# Fitting a nanobody to the helices of KhpA

An arginine sits beside a greasy helical patch on KhpA, an RNA-binding protein from an Acidobacteriota bacterium. That positive charge and the neighboring leucines, isoleucine and alanines make up the surface facing our 112-residue nanobody.

Target sequence, possibly one domain of the protein: MSRSRDVVEVIAQTLADRADNVTVAERDGGDVTHIELSTAGHDLGRMIGRQGRTAAAIRTLAELAESDERRVSVDIVDTP

Starting nanobody: EVQLVESGGGLVQAGGSLRLSCVASGIIDDDDVLAWYRQPPGNERDWVATIFLLVAVYADSVKGRFTVSRDNAKNTLYLQMNSLEPEDTATYYCWDEDDDIWGQGTLVTVSS

The predicted pose of the binder on its target:
């Protein structure tokens, strides 16, 4: 698992009502690491934040954590 | 107006430690993305570390030696620097990403 995925997971678990409410999956897209943060619908607003600032911070830290300097894409969705 | 003021720099021998402080004139909280950068003499400003909530990420050159933390009650960001090396010599700046505001810098000189 990449460090970027781990960073996203820790942030999301910190924001969620319960750590069990979040799932973070990773997919290698060649020159881009794709990360999908799935969370309970009632926590989604916490992951996005006012004006999307929290989502932007999550993406910033994920990119900074990427050790091979590949681009990182983070999608934040609710769990169906 | 929001201002950031760094302090704690100085002269230290290799292997030593320093703790830098960055005091904000406004309120900082867990939602702020805060960072440390450094500018070695004659060089460009390099990223050192960034903190958001309880999570910090570090440049490879400082991992294991530097720790960033914050004390929101004091509106202060800290950088604990251990096992200092001469290549850590630089002016250290704190940065508030949300406001795009930099401090004035504090000089750290590490002698061998």

All structures and outcomes here are computed, and none has been confirmed by experiment. Numbering runs sequentially along each chain, with no antibody scheme applied.

The arginine is the target's Arg53. At the start, the nanobody meets the patch mostly through CDR2, the second of its three binding loops. Each candidate is built on the running best and compared with it. Edits are always to the nanobody.

## 1. Asp98Asn

Asp98, in CDR3, has no lasting contact with the target. True or false: Asp98Asn is predicted to weaken binding?

Result: False, predicted binding tightens, and this becomes the running best. Asn98 just grazes the target's Arg53. Removing a negative charge near an arginine is an unexpected way to gain, and so light a contact does not explain it.

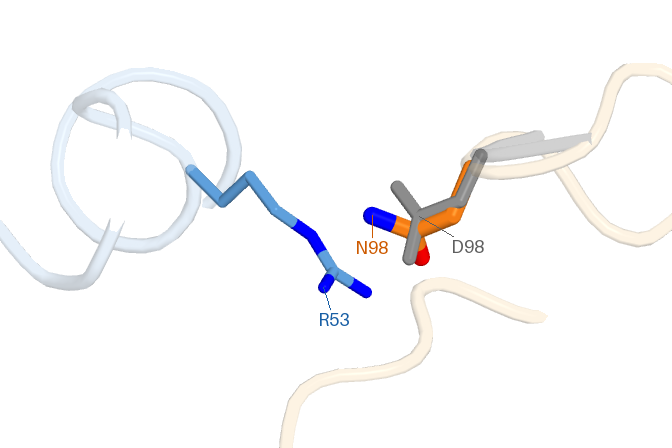
Asp98Asn beside the target's Arg53, with the old side chain gray, the new one orange and target residues blue. Only one of the repeated predictions is pictured each time, with dashes for its possible hydrogen bonds; some don't hold up in repeat predictions, and the text doesn't count them.

## 2. Asp32Asn, Phe52Trp and Val57Ile

Asp32, in CDR1, forms a salt bridge with the target's Arg53. In CDR2, Phe52 lies against target Ile11, Thr54, Ala57 and Leu61, while Val57 meets target Leu64 and Ala65. Can these edits go in without a predicted loss of binding?

Result: No, predicted binding drops sharply. Trp52 adds target Ile58, and Ile57 trades target Ala65 for Leu61. Both Asn32 and its neighbor Asp31 are left without salt bridges to the arginine. Lost charge pairing or a crowded tryptophan could be responsible, but the edits cannot be separated.

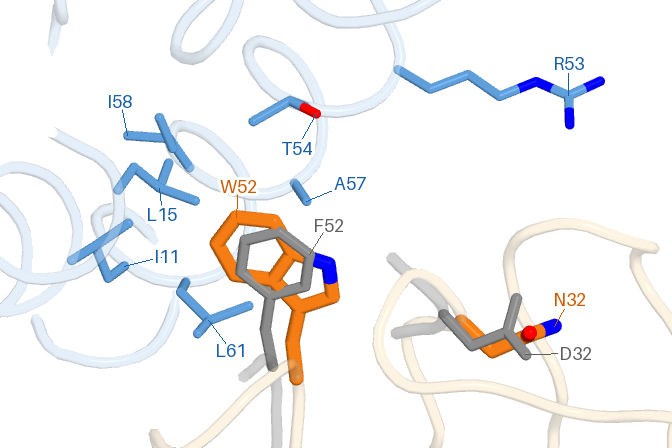
Phe52Trp and Asp32Asn with target residues including Ile11, Arg53, Ile58 and Leu61.

## 3. Val55Tyr

Val55, in CDR2, nestles among the target's Val7, Val10, Ile11 and Leu61. How is Val55Tyr predicted to bind compared with the running best?

Result: Much more weakly. Tyr55 keeps only target Val10 and Ile11, and the nanobody's Asp60 loses a salt bridge to target Arg3. The ring is probably too bulky for this hydrophobic nook.

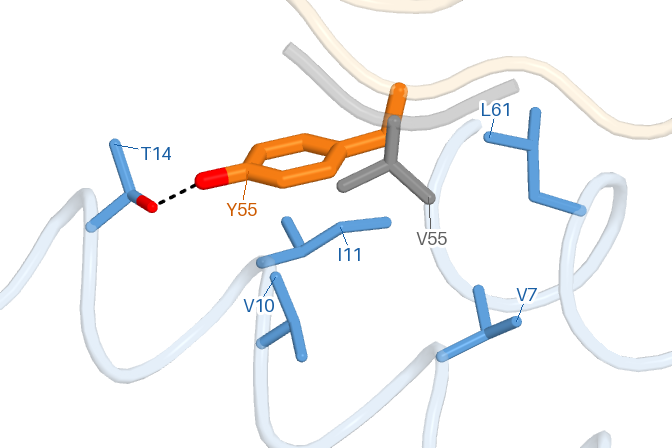
Val55Tyr near the target's Val7, Val10, Ile11 and Leu61.

## 4. Thr50Trp

Thr50, in CDR2, rests against the target's Leu61 and Leu64. True or false: Thr50Trp lowers predicted affinity?

Result: True, and by a lot. Trp50 keeps both leucines and adds target Thr60, so touching more residues is no guarantee of a better fit. A large ring here may prop the two surfaces apart.

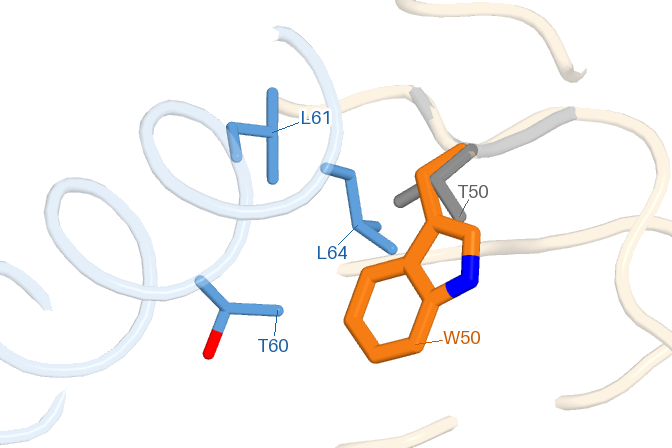
Thr50Trp with the target's Thr60, Leu61 and Leu64.

## 5. Val55Met

Val55 still touches the target's Val7, Val10, Ile11 and Leu61. Can methionine replace it without costing predicted binding?

Result: No, binding is expected to fall, though less than with tyrosine. Met55 reaches the same four residues, so the contacts offer no explanation. Compact, branched valine may simply fit better than a long, flexible chain.

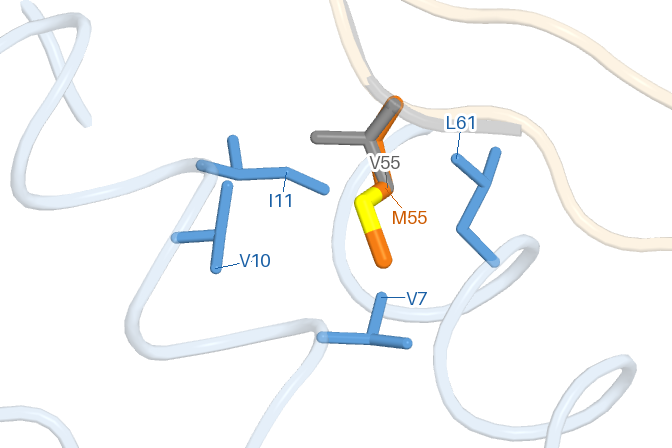
Val55Met among the target's Val7, Val10, Ile11 and Leu61.

## 6. Glu97Gln

Glu97, in CDR3, only brushes the target's Thr60. How does Glu97Gln compare with the running best in predicted binding?

Result: It binds more tightly in the model and is carried forward. Gln97 settles against target Thr60 and forms a hydrogen bond with it, although the nanobody's Asp60 loses its bridge to target Arg3. A neutral amide is probably easier than a charge to shield from water at this spot.

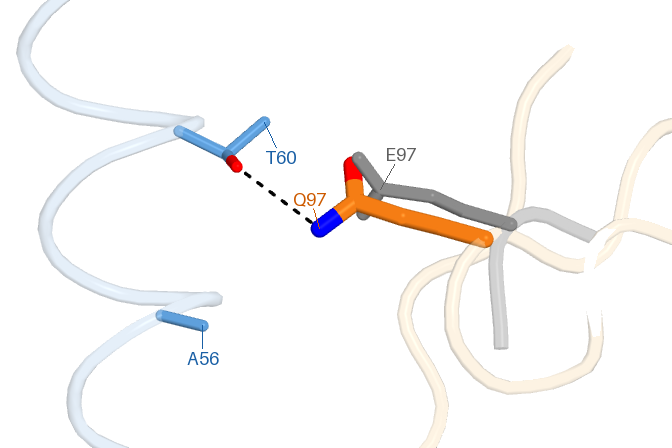
Glu97Gln beside the target's Ala56 and Thr60.

## 7. Leu53Gly

The nanobody's Leu53, in CDR2, leans on the target's Leu15. True or false: Leu53Gly loosens predicted binding?

Result: True, it is far weaker. Gly53 makes no lasting contact, while the nanobody's Val55 loses target Val10 and its Val57 loses target Ala65. Glycine likely both removes a hydrophobic anchor and slackens the loop.

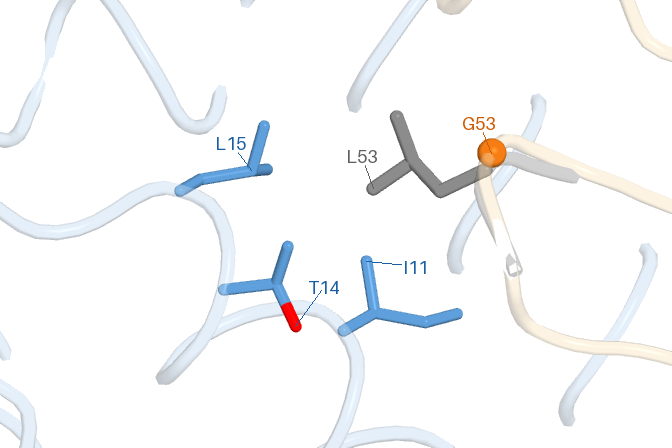
Leu53Gly near the target's Ile11, Thr14 and Leu15.

## 8. Asp31Glu, Thr50Tyr and Val55Phe

Asp31, in CDR1, pairs with the target's Arg53. Thr50 touches target Leu61 and Leu64, and Val55 touches target Val10, Ile11 and Leu61. Can all three change without a predicted penalty?

Result: No, predicted binding declines. Glu31 hydrogen-bonds to target Thr54, and the nanobody's Asp29 takes over the arginine. Both new rings miss target Leu61, and the nanobody's Leu53 comes away from target Leu15. Excess bulk would fit the earlier results at positions 50 and 55, though no edit is isolated here.

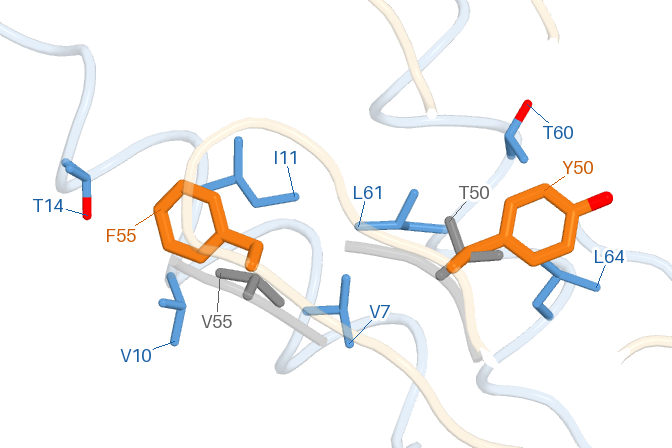
Val55Phe and Thr50Tyr with target residues including Ile11, Thr60, Leu61 and Leu64.

## 9. Phe52Tyr, Val55Leu and Asn98Tyr

Phe52 touches the target's Ile11, Thr54, Ala57 and Leu61, and Val55 touches target Val10, Ile11 and Leu61. Asn98 now rests on target Arg53. How is this candidate predicted to bind relative to the running best?

Result: More weakly. Tyr98 stays on the arginine and adds a hydrogen bond to target Gln51, but Tyr52 loses target Thr54 and Leu55 keeps only target Ile11. Enlarging position 55 is a plausible culprit, unproven among three edits.

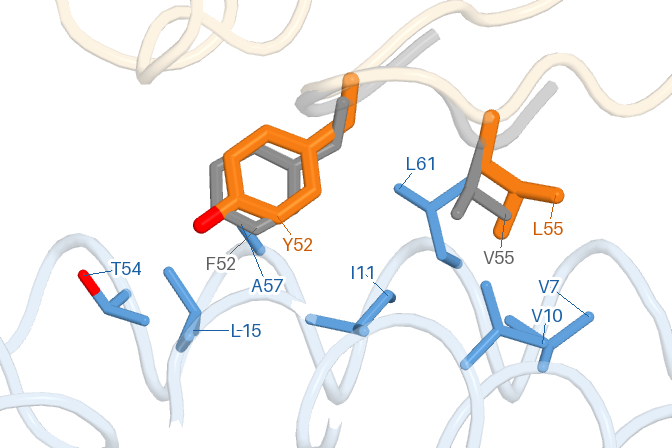
Phe52Tyr and Val55Leu with target residues including Val10, Ile11, Thr54 and Leu61.

## 10. Asp31Leu, Ala56Thr and Asn98Asp

Asp31 holds its salt bridge to the target's Arg53, and Asn98 lies against the same residue. Ala56, in CDR2, has no lasting contact. True or false: these edits weaken predicted binding?

Result: False, it is roughly equal, and the running best stays. Leu31, Thr56 and Asp98 only graze target Leu15, Arg3 and Arg53, respectively. The salt bridge may be dispensable, although gains and losses could be cancelling.

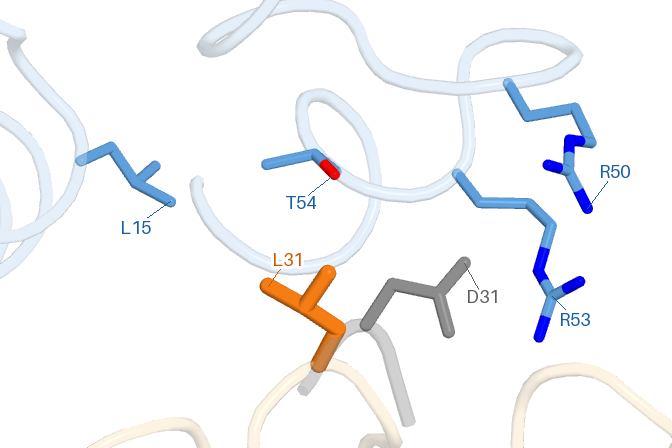
Asp31Leu near the target's Leu15, Arg50, Arg53 and Thr54.

## 11. Asp31Gly, Phe52Tyr and Val57Leu

Asp31 pairs with the target's Arg53, Phe52 meets target Ile11, Thr54, Ala57 and Leu61, and Val57 meets target Leu64 and Ala65. Can this set go in without losing predicted affinity?

Result: Yes, binding is expected to improve, and all three edits enter the running best. Leu57 spans target Leu61, Leu64 and Ala65, and the nanobody's Val33 also gains that Leu61. Gly31 has no lasting contact, Tyr52 loses target Thr54, and Val55 leaves target Val10 and Ile11. Closer packing around target Leu61 may outweigh those losses, but the credit belongs to the set.

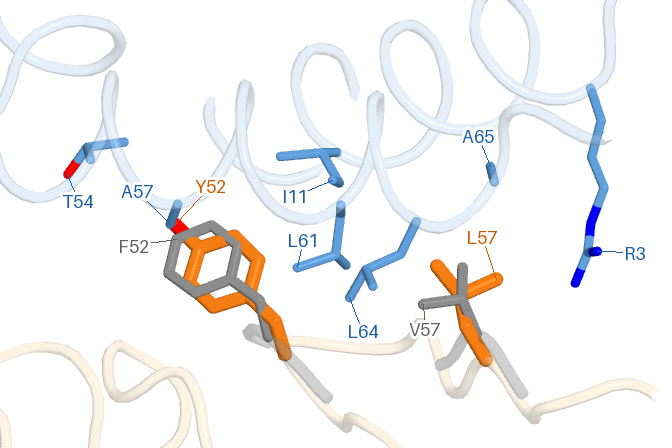
Phe52Tyr and Val57Leu with target residues including Ile11, Leu61, Leu64 and Ala65.

## 12. Ala56Thr

Ala56 has no lasting contact with the target. What does Ala56Thr alone do to predicted binding?

Result: It stays about the same, so the edit is not kept. Thr56 finds no partner either, which suggests this position contributes little directly.

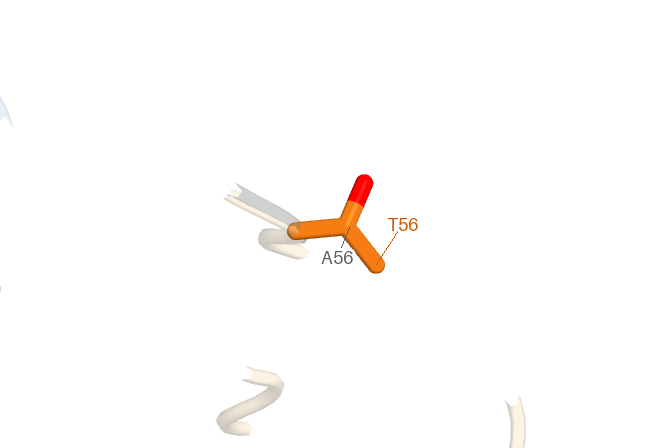
Ala56Thr, with no target residue close enough to draw.

## 13. Leu57Val

Leu57 covers the target's Leu61, Leu64 and Ala65. True or false: returning to valine weakens predicted binding?

Result: True, it falls. Val57 loses target Ala65 and Val33 loses target Leu61, while Val55 regains target Val7, Val10 and Ile11. This reversal shows that leucine contributes in its own right, probably because its longer reach fills the space better.

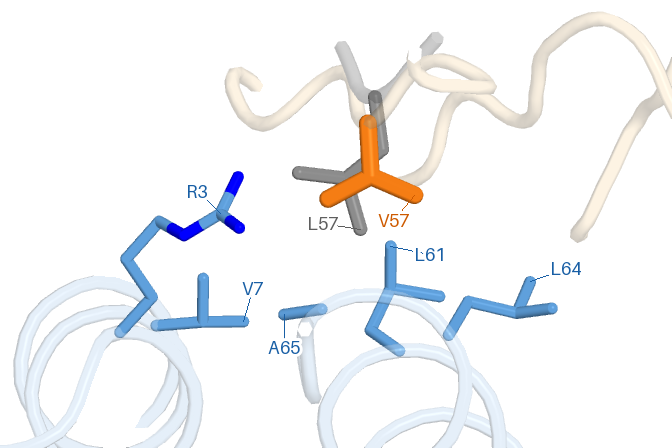
Leu57Val with target residues including Leu61, Leu64 and Ala65.

## 14. Asp32Asn

In the running best, Asp32 no longer has a lasting target contact. Can it become asparagine without a predicted loss?

Result: Yes, binding should hold steady in the model, and the running best stays. Asn32 is equally unengaged. This does not clear the same edit in candidate 2, where there was a salt bridge to lose.

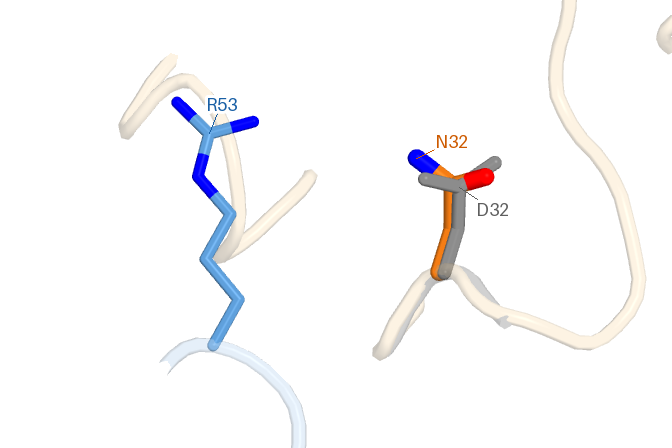
Asp32Asn near the target's Arg53.

## 15. Asp100Gly

Asp100, in CDR3, makes no lasting contact with the target. How does Asp100Gly compare in predicted binding?

Result: It roughly matches the running best and is not kept. Gly100 also stays clear of the target, so the lost charge probably had little role in binding.

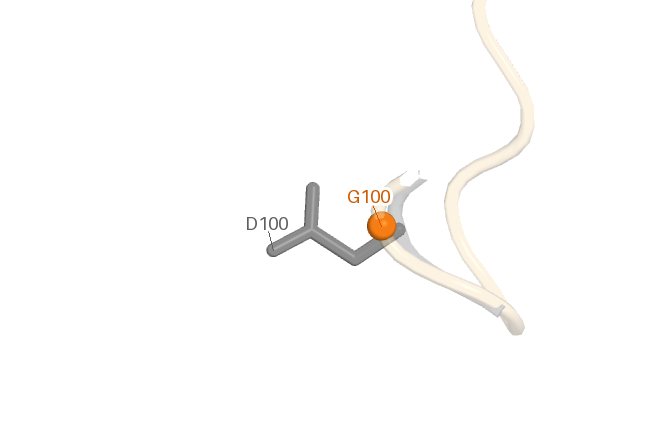
Asp100Gly, with no target residue near enough to show.

## 16. Val33Tyr

Val33, in CDR1, sits against the target's Ala57 and Leu61. True or false: Val33Tyr reduces predicted affinity?

Result: True, and steeply. Tyr33 keeps both contacts and adds target Thr60, but Gln97 no longer packs against that threonine and Thr50 loses target Leu64. The ring seems to crowd out its neighbors.

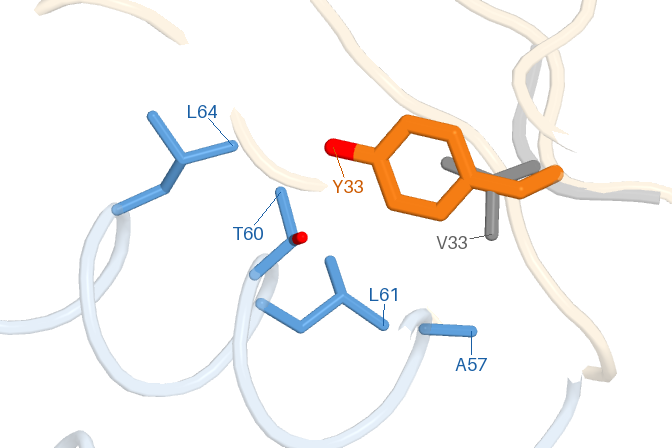
Val33Tyr with the target's Ala57, Thr60, Leu61 and Leu64.

## 17. Asp99Asn

Asp99, in CDR3, has no lasting target contact. Can Asp99Asn go in without harming predicted binding?

Result: Yes, predicted binding is about level, and the running best stays. Asn99 makes no contact either, so removing charge from this loop is apparently not enough by itself.

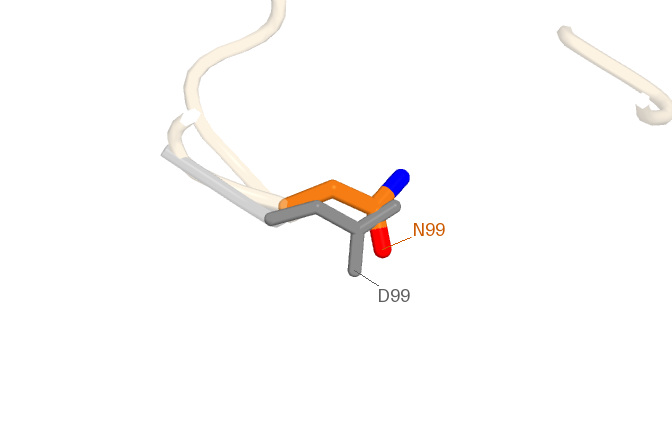
Asp99Asn, with no target residue within drawing range.

## What this target wants

The overall best is candidate 11, which carries Asp31Gly, Phe52Tyr, Val57Leu, Glu97Gln and Asp98Asn. It is predicted to bind far better than the start, with a confidently modelled interface.

Final nanobody: EVQLVESGGGLVQAGGSLRLSCVASGIIDDGDVLAWYRQPPGNERDWVATIYLLVALYADSVKGRFTVSRDNAKNTLYLQMNSLEPEDTATYYCWDQNDDIWGQGTLVTVSS

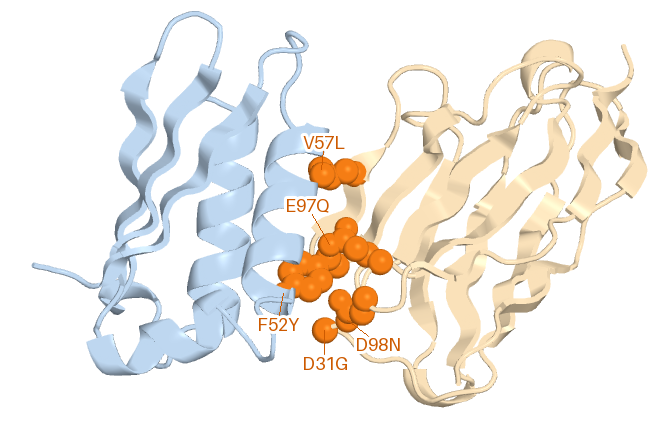
The final complex, with the target pale blue, the nanobody pale orange and side chains that differ from the start as orange spheres.

The predictions favor a snug hydrophobic surface centered on the target's Leu61, which the nanobody's Val33, Thr50, Tyr52 and Leu57 all touch. Framework Trp47 helps cover target Leu64, and Leu53 anchors the loop at target Thr14 and Leu15. Leucine is favored at positions 53 and 57, and small branched side chains at 33 and 50. Position 52 accommodates phenylalanine or tyrosine.

At the polar edge, the predictions favor neutral amides: Gln97 hydrogen-bonded to target Thr60, and Asn98 against target Arg53. For all that arginine's prominence, the best design has no salt bridge to it. Nanobody positions 32, 56, 99 and 100 tolerate the edits tried on the final design.

The changes to avoid, by these predictions, are large aromatic rings at 33 or 50, glycine at 53 and anything bigger than valine at 55. Val55 has no lasting contact in the final model, yet every candidate that enlarged it fared worse.